Biochemist: The target is a type II toxin-antitoxin system RelE/ParE family toxin from Campylobacterales: MAMSYNIAYEKKVIKFLKKLAKSAPREFVKIDIFLNESLATCENPCTLPNAKHLQGFNDNRYRWRLGDYRIIGIVKNDTFQVIQIIKVAKRDENTYKGL

The starting design is an 86-residue helical minibinder: SMTFDDLAQMLLDFSKKTGIDLSFAIVFVEDEKEEYEKKGIEGPDIEAILADLRELAKDLPKEEREMFLAFLEEVLEEAKRRKANQ

Folding the sequences together gives this model.
Amino acid sequence: MAMSYNIAYEKKVIKFLKKLAKSAPREFVKIDIFLNESLATCENPCTLPNAKHLQGFNDNRYRWRLGDYRIIGIVKNDTFQVIQIIKVAKRDENTYKGL
Amino acid sequence: SMTFDDLAQMLLDFSKKTGIDLSFAIVFVEDEKEEYEKKGIEGPDIEAILADLRELAKDLPKEEREMFLAFLEEVLEEAKRRKANQ
Repeated sequence: MAMSYNIAYEKKVIKFLKKLAKSAPREFVKIDIFLNESLATCENPCTLPNAKHLQGFNDNRYRWRLGDYRIIGIVKNDTFQVIQIIKVAKRDENTYKGL
Repeated sequence: SMTFDDLAQMLLDFSKKTGIDLSFAIVFVEDEKEEYEKKGIEGPDIEAILADLRELAKDLPKEEREMFLAFLEEVLEEAKRRKANQ
């Protein structure tokens, strides 16, 4: 049975996404589509091919890989299906350039 | 010597002890581990990874950032001790 998730955002994530929409609108659109069209509407966000469970946390914490970005959230399925997005981060590639 | 798993566990332990959310740092370390494996590179290059973590730490609130940066210096010193004892 297909299930949908309500996407909730921490305030710092909203601030990050607003800045991203201005500075890198193409990247913002990719992230926005993933959150609202892929993550929110999937049957199981935890089994998406870009999902990875983060071990060791007291909650059901996942990261979803999207290009150079990582979306970190907590999947809650107790009373209602909610994904709480706690961070969106760009992967830093500078390690390889520091020759 | 300090492995990627050692570093990830130290980050997780510090996060639990302090209440600072370090998921971003743990994700970065695991991503670097996957990149090293994909490229066949032996690692970690601890100094390079810690430099990247210091850059990522700029997004933390000041008090959490200062605590985390101090912790990263402890990680560096521990890595040096392990290398010296080989």

What does the site look like?

Structural biologist: The target's strands present the basic K52, R61, R63, R65, R70 and K87, along with I72. Its loops contribute L54 through N58 and R91 through Y96. Every structure here is computed, so each effect on binding is a prediction, not a measurement.

Biochemist: Substitutions are in the binder, and each trial is compared with the baseline, the best design so far. What does S15A do?

Structural biologist: Predicted binding is sharply reduced, and no reliable pose emerges. The binder's S15, in helix 1, has no stable contact to lose, so the interface doesn't explain this.

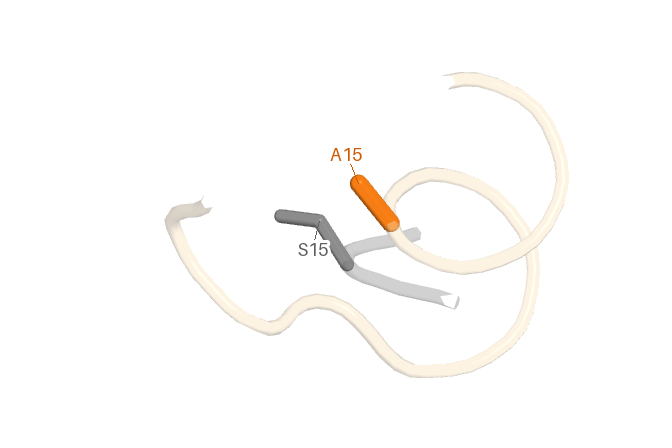
S15A, with no target residue near enough to draw; close-ups show old side chains in gray, new ones in orange and target residues in blue. Each close-up shows one of several predicted models, with close polar atoms joined by dashes; only those that persist from model to model count as bonds in the text.

Biochemist: And S23A + E35A?

Structural biologist: The pair badly underperforms in silico, with no convincing placement. In helix 2, S23 hydrogen-bonds to the target's R61 and rests against I72, while E35 only grazes its R91 and Y96. Alanine removes both polar groups, and either loss could matter.

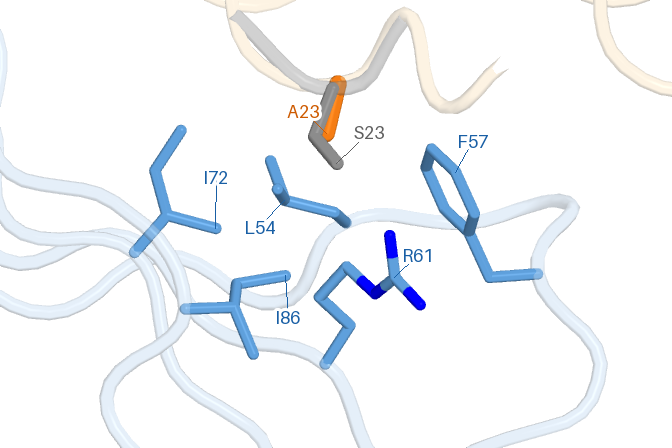
S23A, with target L54, F57, R61 and I72.

Biochemist: What about S23D + F24N + G43E?

Structural biologist: Predicted binding is essentially unchanged, so the baseline stays. D23 turns serine's hydrogen bond to target R61 into a salt bridge, N24 lies against target K87 as phenylalanine did, and loop position 43 stays out of contact. The pose shifts, and the binder's D21 trades R61 for the target's K12 and K87. Gains and losses may cancel.

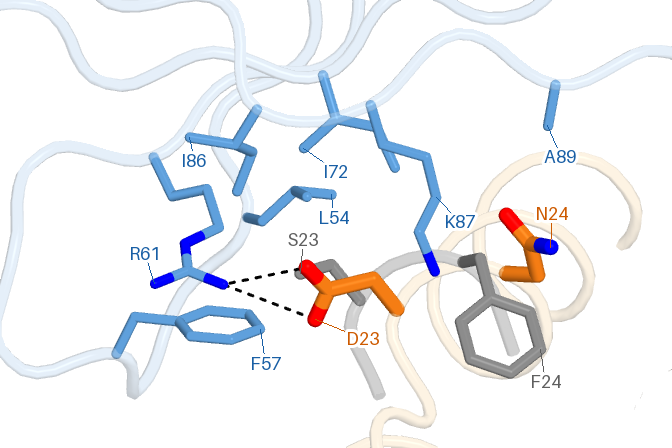
S23D + F24N, with target R61, I72 and K87.

Biochemist: How does L12S + E34W fare?

Structural biologist: It is far less likely to bind, by the model, and its pose is uncertain. Serine shortens a helix 1 side chain that lies against the target's G56 and F57. Tryptophan replaces a helix 2 glutamate paired with target K52 and R65. Their effects can't be separated.

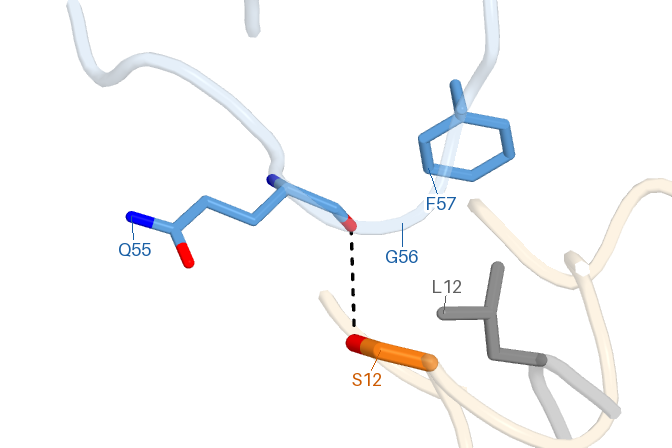
L12S, with target Q55, G56 and F57.

Biochemist: What comes of I26L + I49V + D59E?

Structural biologist: Predicted binding is improved, making this the baseline. L26 keeps isoleucine's contact with target F57, and position 49 in helix 3 remains off the interface. Further along that helix, E59 forms a salt bridge with target K87, which the shorter aspartate hardly reached. The binder's E30 also gains one with target R63, though E34 loses K52. Extra reach may help, but no substitution is isolated.

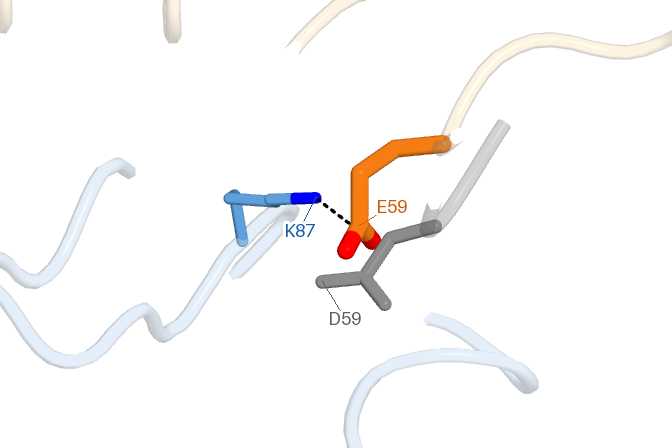
D59E, with target K87.

Biochemist: And E35Q?

Structural biologist: That is expected to hurt. In this baseline, the binder's E35 forms a salt bridge with target R91. Neutral glutamine settles against target Y96 instead, with a backbone hydrogen bond, which apparently doesn't repay the lost charge pair.

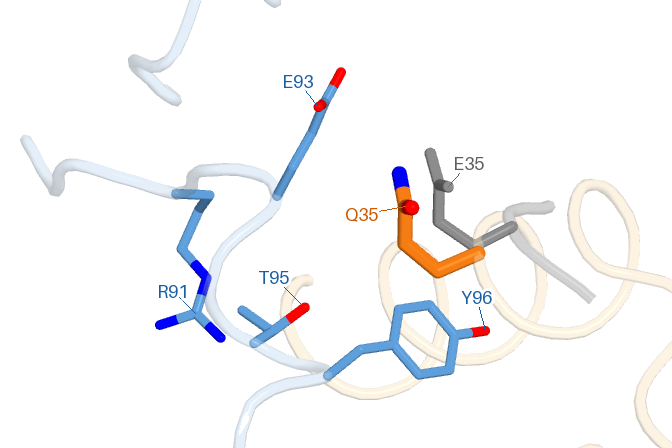
E35Q, with target R91 and Y96.

Biochemist: What does E30K do?

Structural biologist: Predicted binding falls steeply, leaving no dependable pose. From helix 2, E30 forms salt bridges with the target's K52, R63 and R65. Lysine puts a positive charge into that positive cluster, so repulsion probably replaces attraction.

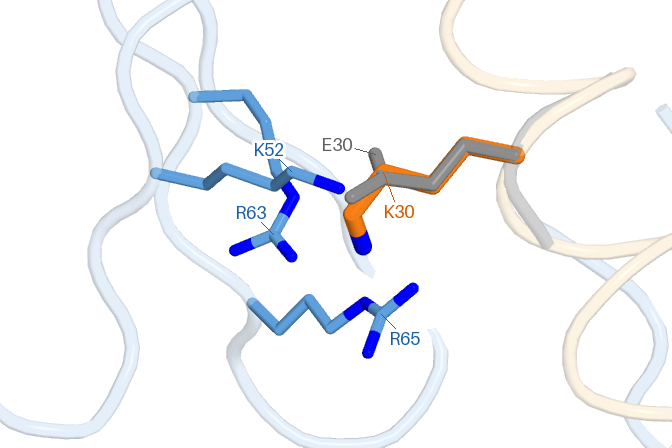
E30K laid onto the earlier pose, with target K52, R63 and R65.

Biochemist: How about E34Q + E59K?

Structural biologist: It underperforms heavily in silico and can't be placed with confidence. Glutamine neutralizes the binder's partner for target R65, while lysine reverses the charge facing target K87. Both plausibly weaken the electrostatic match, in unknown shares.

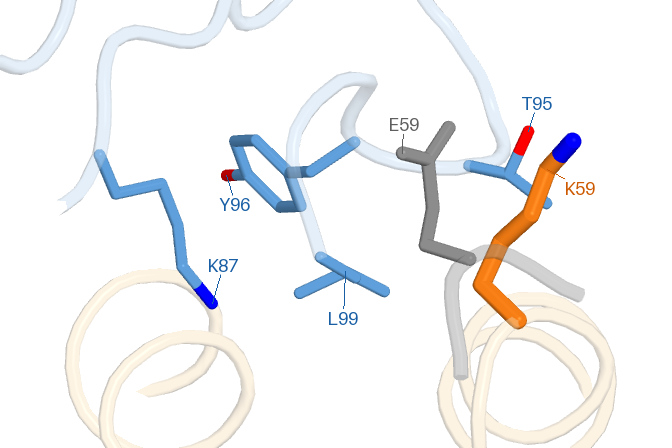
E59K, with target K87, T95 and Y96.

Biochemist: And L12A + D52H?

Structural biologist: This is more likely to bind, by the model, and becomes the baseline. Where L12 touched target G56, the smaller A12 touches Q55, and the binder's S15 now hydrogen-bonds to the G56 backbone. In helix 3, D52 had no lasting contact, whereas H52 nestles against target D92 and T95. A closer helix 1 could contribute, as could removing an acid near D92.

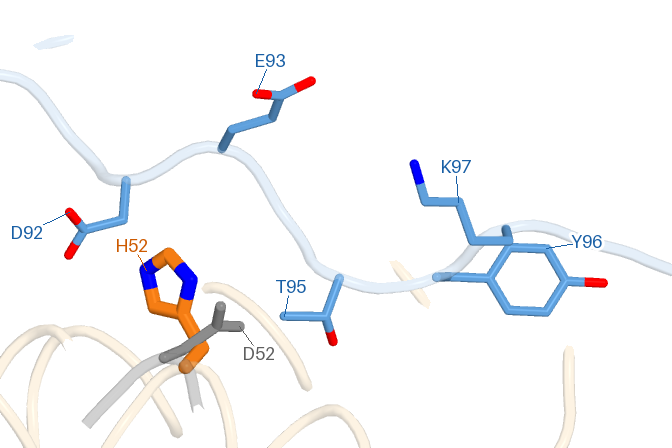
D52H, with target D92, E93 and T95.

Biochemist: What happens with I41T + A48E?

Structural biologist: Predicted binding is reduced. The binder's loop residue I41 and helix 3 residue A48 only brush target Y96 and T95, respectively, and their more polar replacements make no stable contact. The pose shifts, and helix 1 loses the contacts of A12 and S15 with target Q55 and G56, which may be the larger cost.

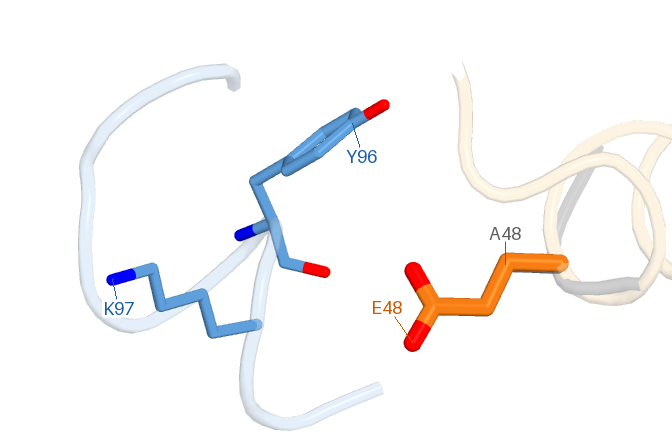
A48E, with the old binder laid onto the new pose, and target Y96 and K97.

Biochemist: What about S23L + V27I + Y36V?

Structural biologist: That is expected to hurt greatly, and no credible pose results. All lie in helix 2. Leucine can't make S23's hydrogen bond to target R61. Isoleucine may crowd the spot V27 fills among target L54, R63, R70 and I72, and valine removes the ring resting on target Y96. Any of these could be responsible.

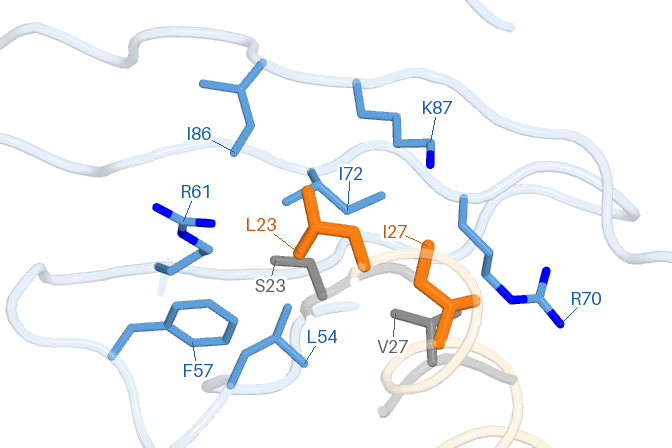
S23L + V27I, with target L54, R61, R70 and I72.

Biochemist: And K16R + E30R + E34Q?

Structural biologist: Predicted binding is greatly reduced, with the pose unresolved. The binder's K16 hydrogen-bonds along the target's G56 to N58 loop, and arginine might disturb that. The other substitutions reverse or remove charges facing target K52, R63 and R65. Given E30K, the reversal alone might suffice.

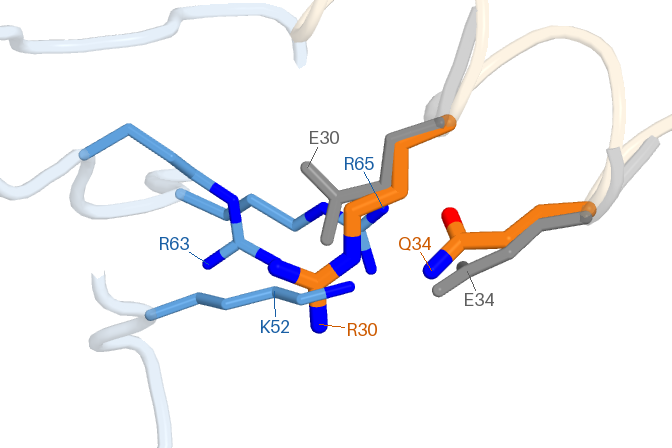
E30R + E34Q laid onto the earlier pose, with target K52, R63 and R65.

Biochemist: How does D21F do?

Structural biologist: It is much less likely to bind, by the model, which finds no firm placement. D21, in the loop before helix 2, forms a salt bridge with target R61. Phenylalanine removes the charge and adds bulk, suggesting this spot suits a small acid.

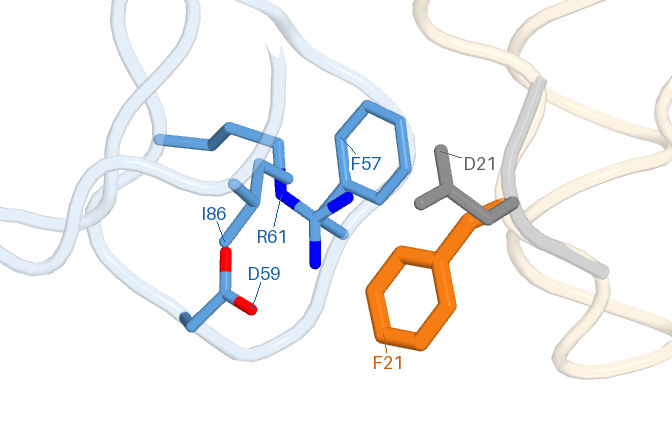
D21F laid onto the earlier pose, with target F57, D59 and R61.

Biochemist: What does A8Y bring?

Structural biologist: It outperforms in silico and is carried forward. A8, in helix 1, has no stable target contact. Tyrosine lies against target Q55 and hydrogen-bonds to its backbone. A long ring tipped with a hydroxyl seems well suited to extending the interface here.

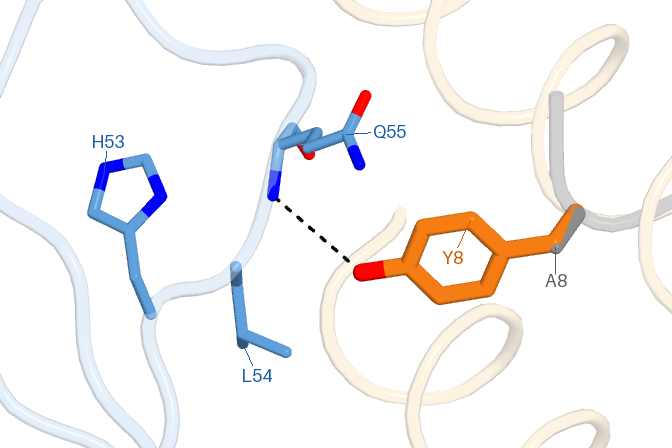
A8Y, with target H53, L54 and Q55.

Biochemist: And S15A + L56K?

Structural biologist: Together they are expected to help, giving a new baseline. A15 gives up serine's hydrogen bond but still touches target G56. In helix 3, L56 scarcely reached target D92, whereas K56 forms a salt bridge with it, although the binder's E59 loses target K87.

Biochemist: How does that square with S15A alone?

Structural biologist: That result, on the starting design, points toward the lysine as the source of the gain. But helix 1 has changed since, so alanine's effect may depend on its surroundings.

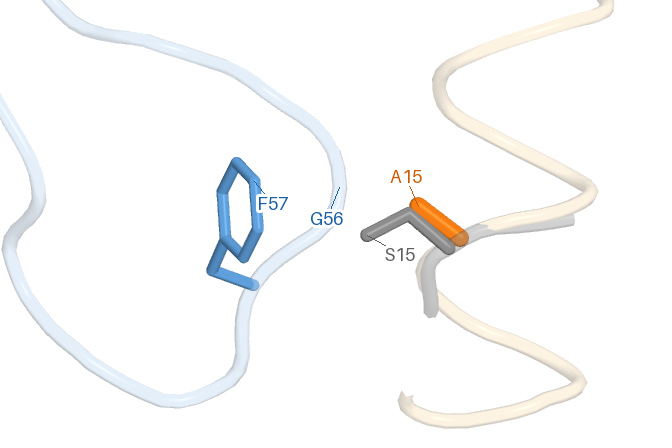
S15A, with target G56 and F57.

Biochemist: What about A12K?

Structural biologist: It underperforms by a wide margin in silico. K12 keeps alanine's contact with target Q55 and adds a hydrogen bond, but the binder's Y8 and Q9 both lose their hold on Q55. The long lysine seems to displace its neighbours, so a new bond can be a net loss.

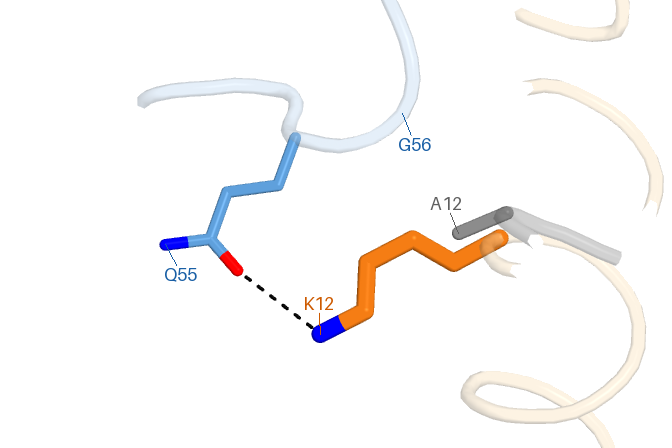
A12K, with target Q55 and G56.

Biochemist: How does E30R + E32D fare?

Structural biologist: Predicted binding drops sharply, and the pose is unreliable. Arginine sets a positive charge against target K52 and R63. Also in helix 2, E32 touches target N94 and hydrogen-bonds to T95, which the shorter aspartate may fail to reach. That effect can't be separated from the charge reversal.

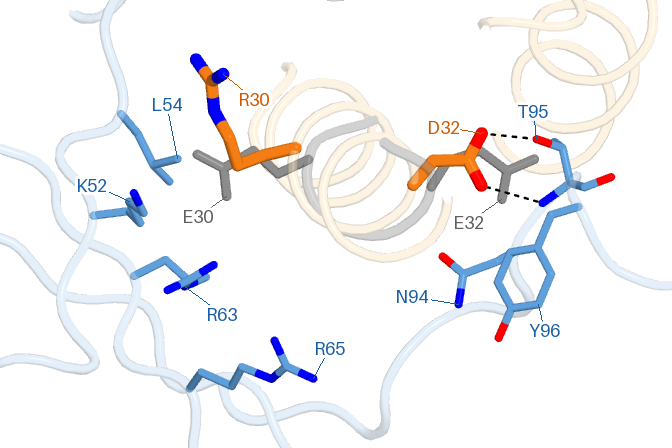
E30R + E32D, with target K52, R63, N94 and T95.

Biochemist: And Q9R + K16F?

Structural biologist: The pair is less likely to bind, by the model. R9 loses glutamine's hydrogen bond to target Q55. F16 keeps the backbone bond to target G56 and gains contact with F57, but forfeits lysine's bond to N58. The added packing apparently doesn't offset the polar losses.

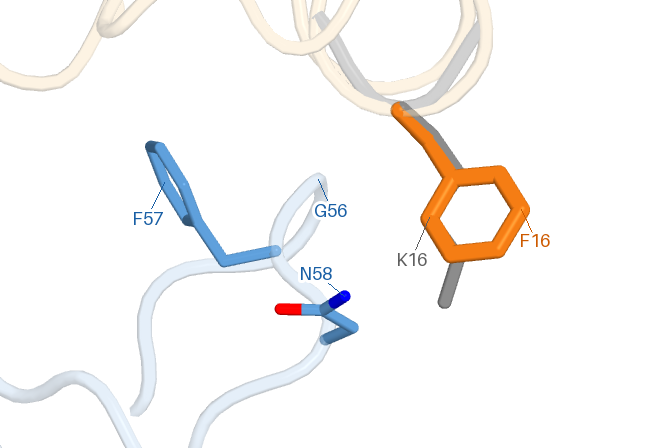
K16F, with target G56, F57 and N58.

Biochemist: Which design comes out best?

Structural biologist: The one carrying A8Y + L12A + S15A + I26L + I49V + D52H + L56K + D59E. Its modelled interface is confident, and its predicted binding is much improved over the start: SMTFDDLYQMLADFAKKTGIDLSFALVFVEDEKEEYEKKGIEGPDIEAVLAHLREKAKELPKEEREMFLAFLEEVLEEAKRRKANQ

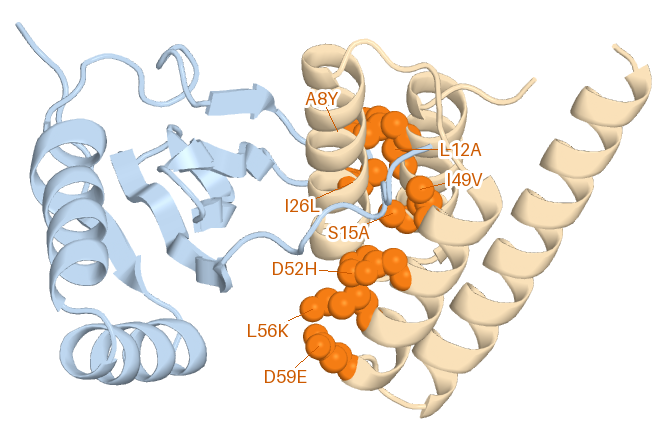
The final complex, target in pale blue and binder in pale orange, with side chains that differ from the start as orange spheres.

Biochemist: So what does this target want from a binder?

Structural biologist: The predictions favor acids facing its basic strands: binder D21 at target R61, E30 at K52 and R63, D31 at R65 and R70, and E34 at R65. Single substitutions support D21 and E30 most directly, and also favor an acid at 35. Among these charges, the models place a small polar residue at binder position 23, and the hydrophobic L26 and V27 against target F57, L54 and I72.

Along the target's Q55 to N58 loop, they favor tyrosine at binder position 8, alanine at 12, and the hydrogen-bonding Q9 and K16. Around target D92 the charge preference appears to flip: the binder's H52 and K56 meet that acid, though each arrived with another substitution. Nearby, binder E32 and Y36 hold target T95 and Y96.

The predictions argue against a positive charge at binder position 30, a bulky hydrophobe at 21, a long lysine at 12, and any new contact that costs its neighbours theirs.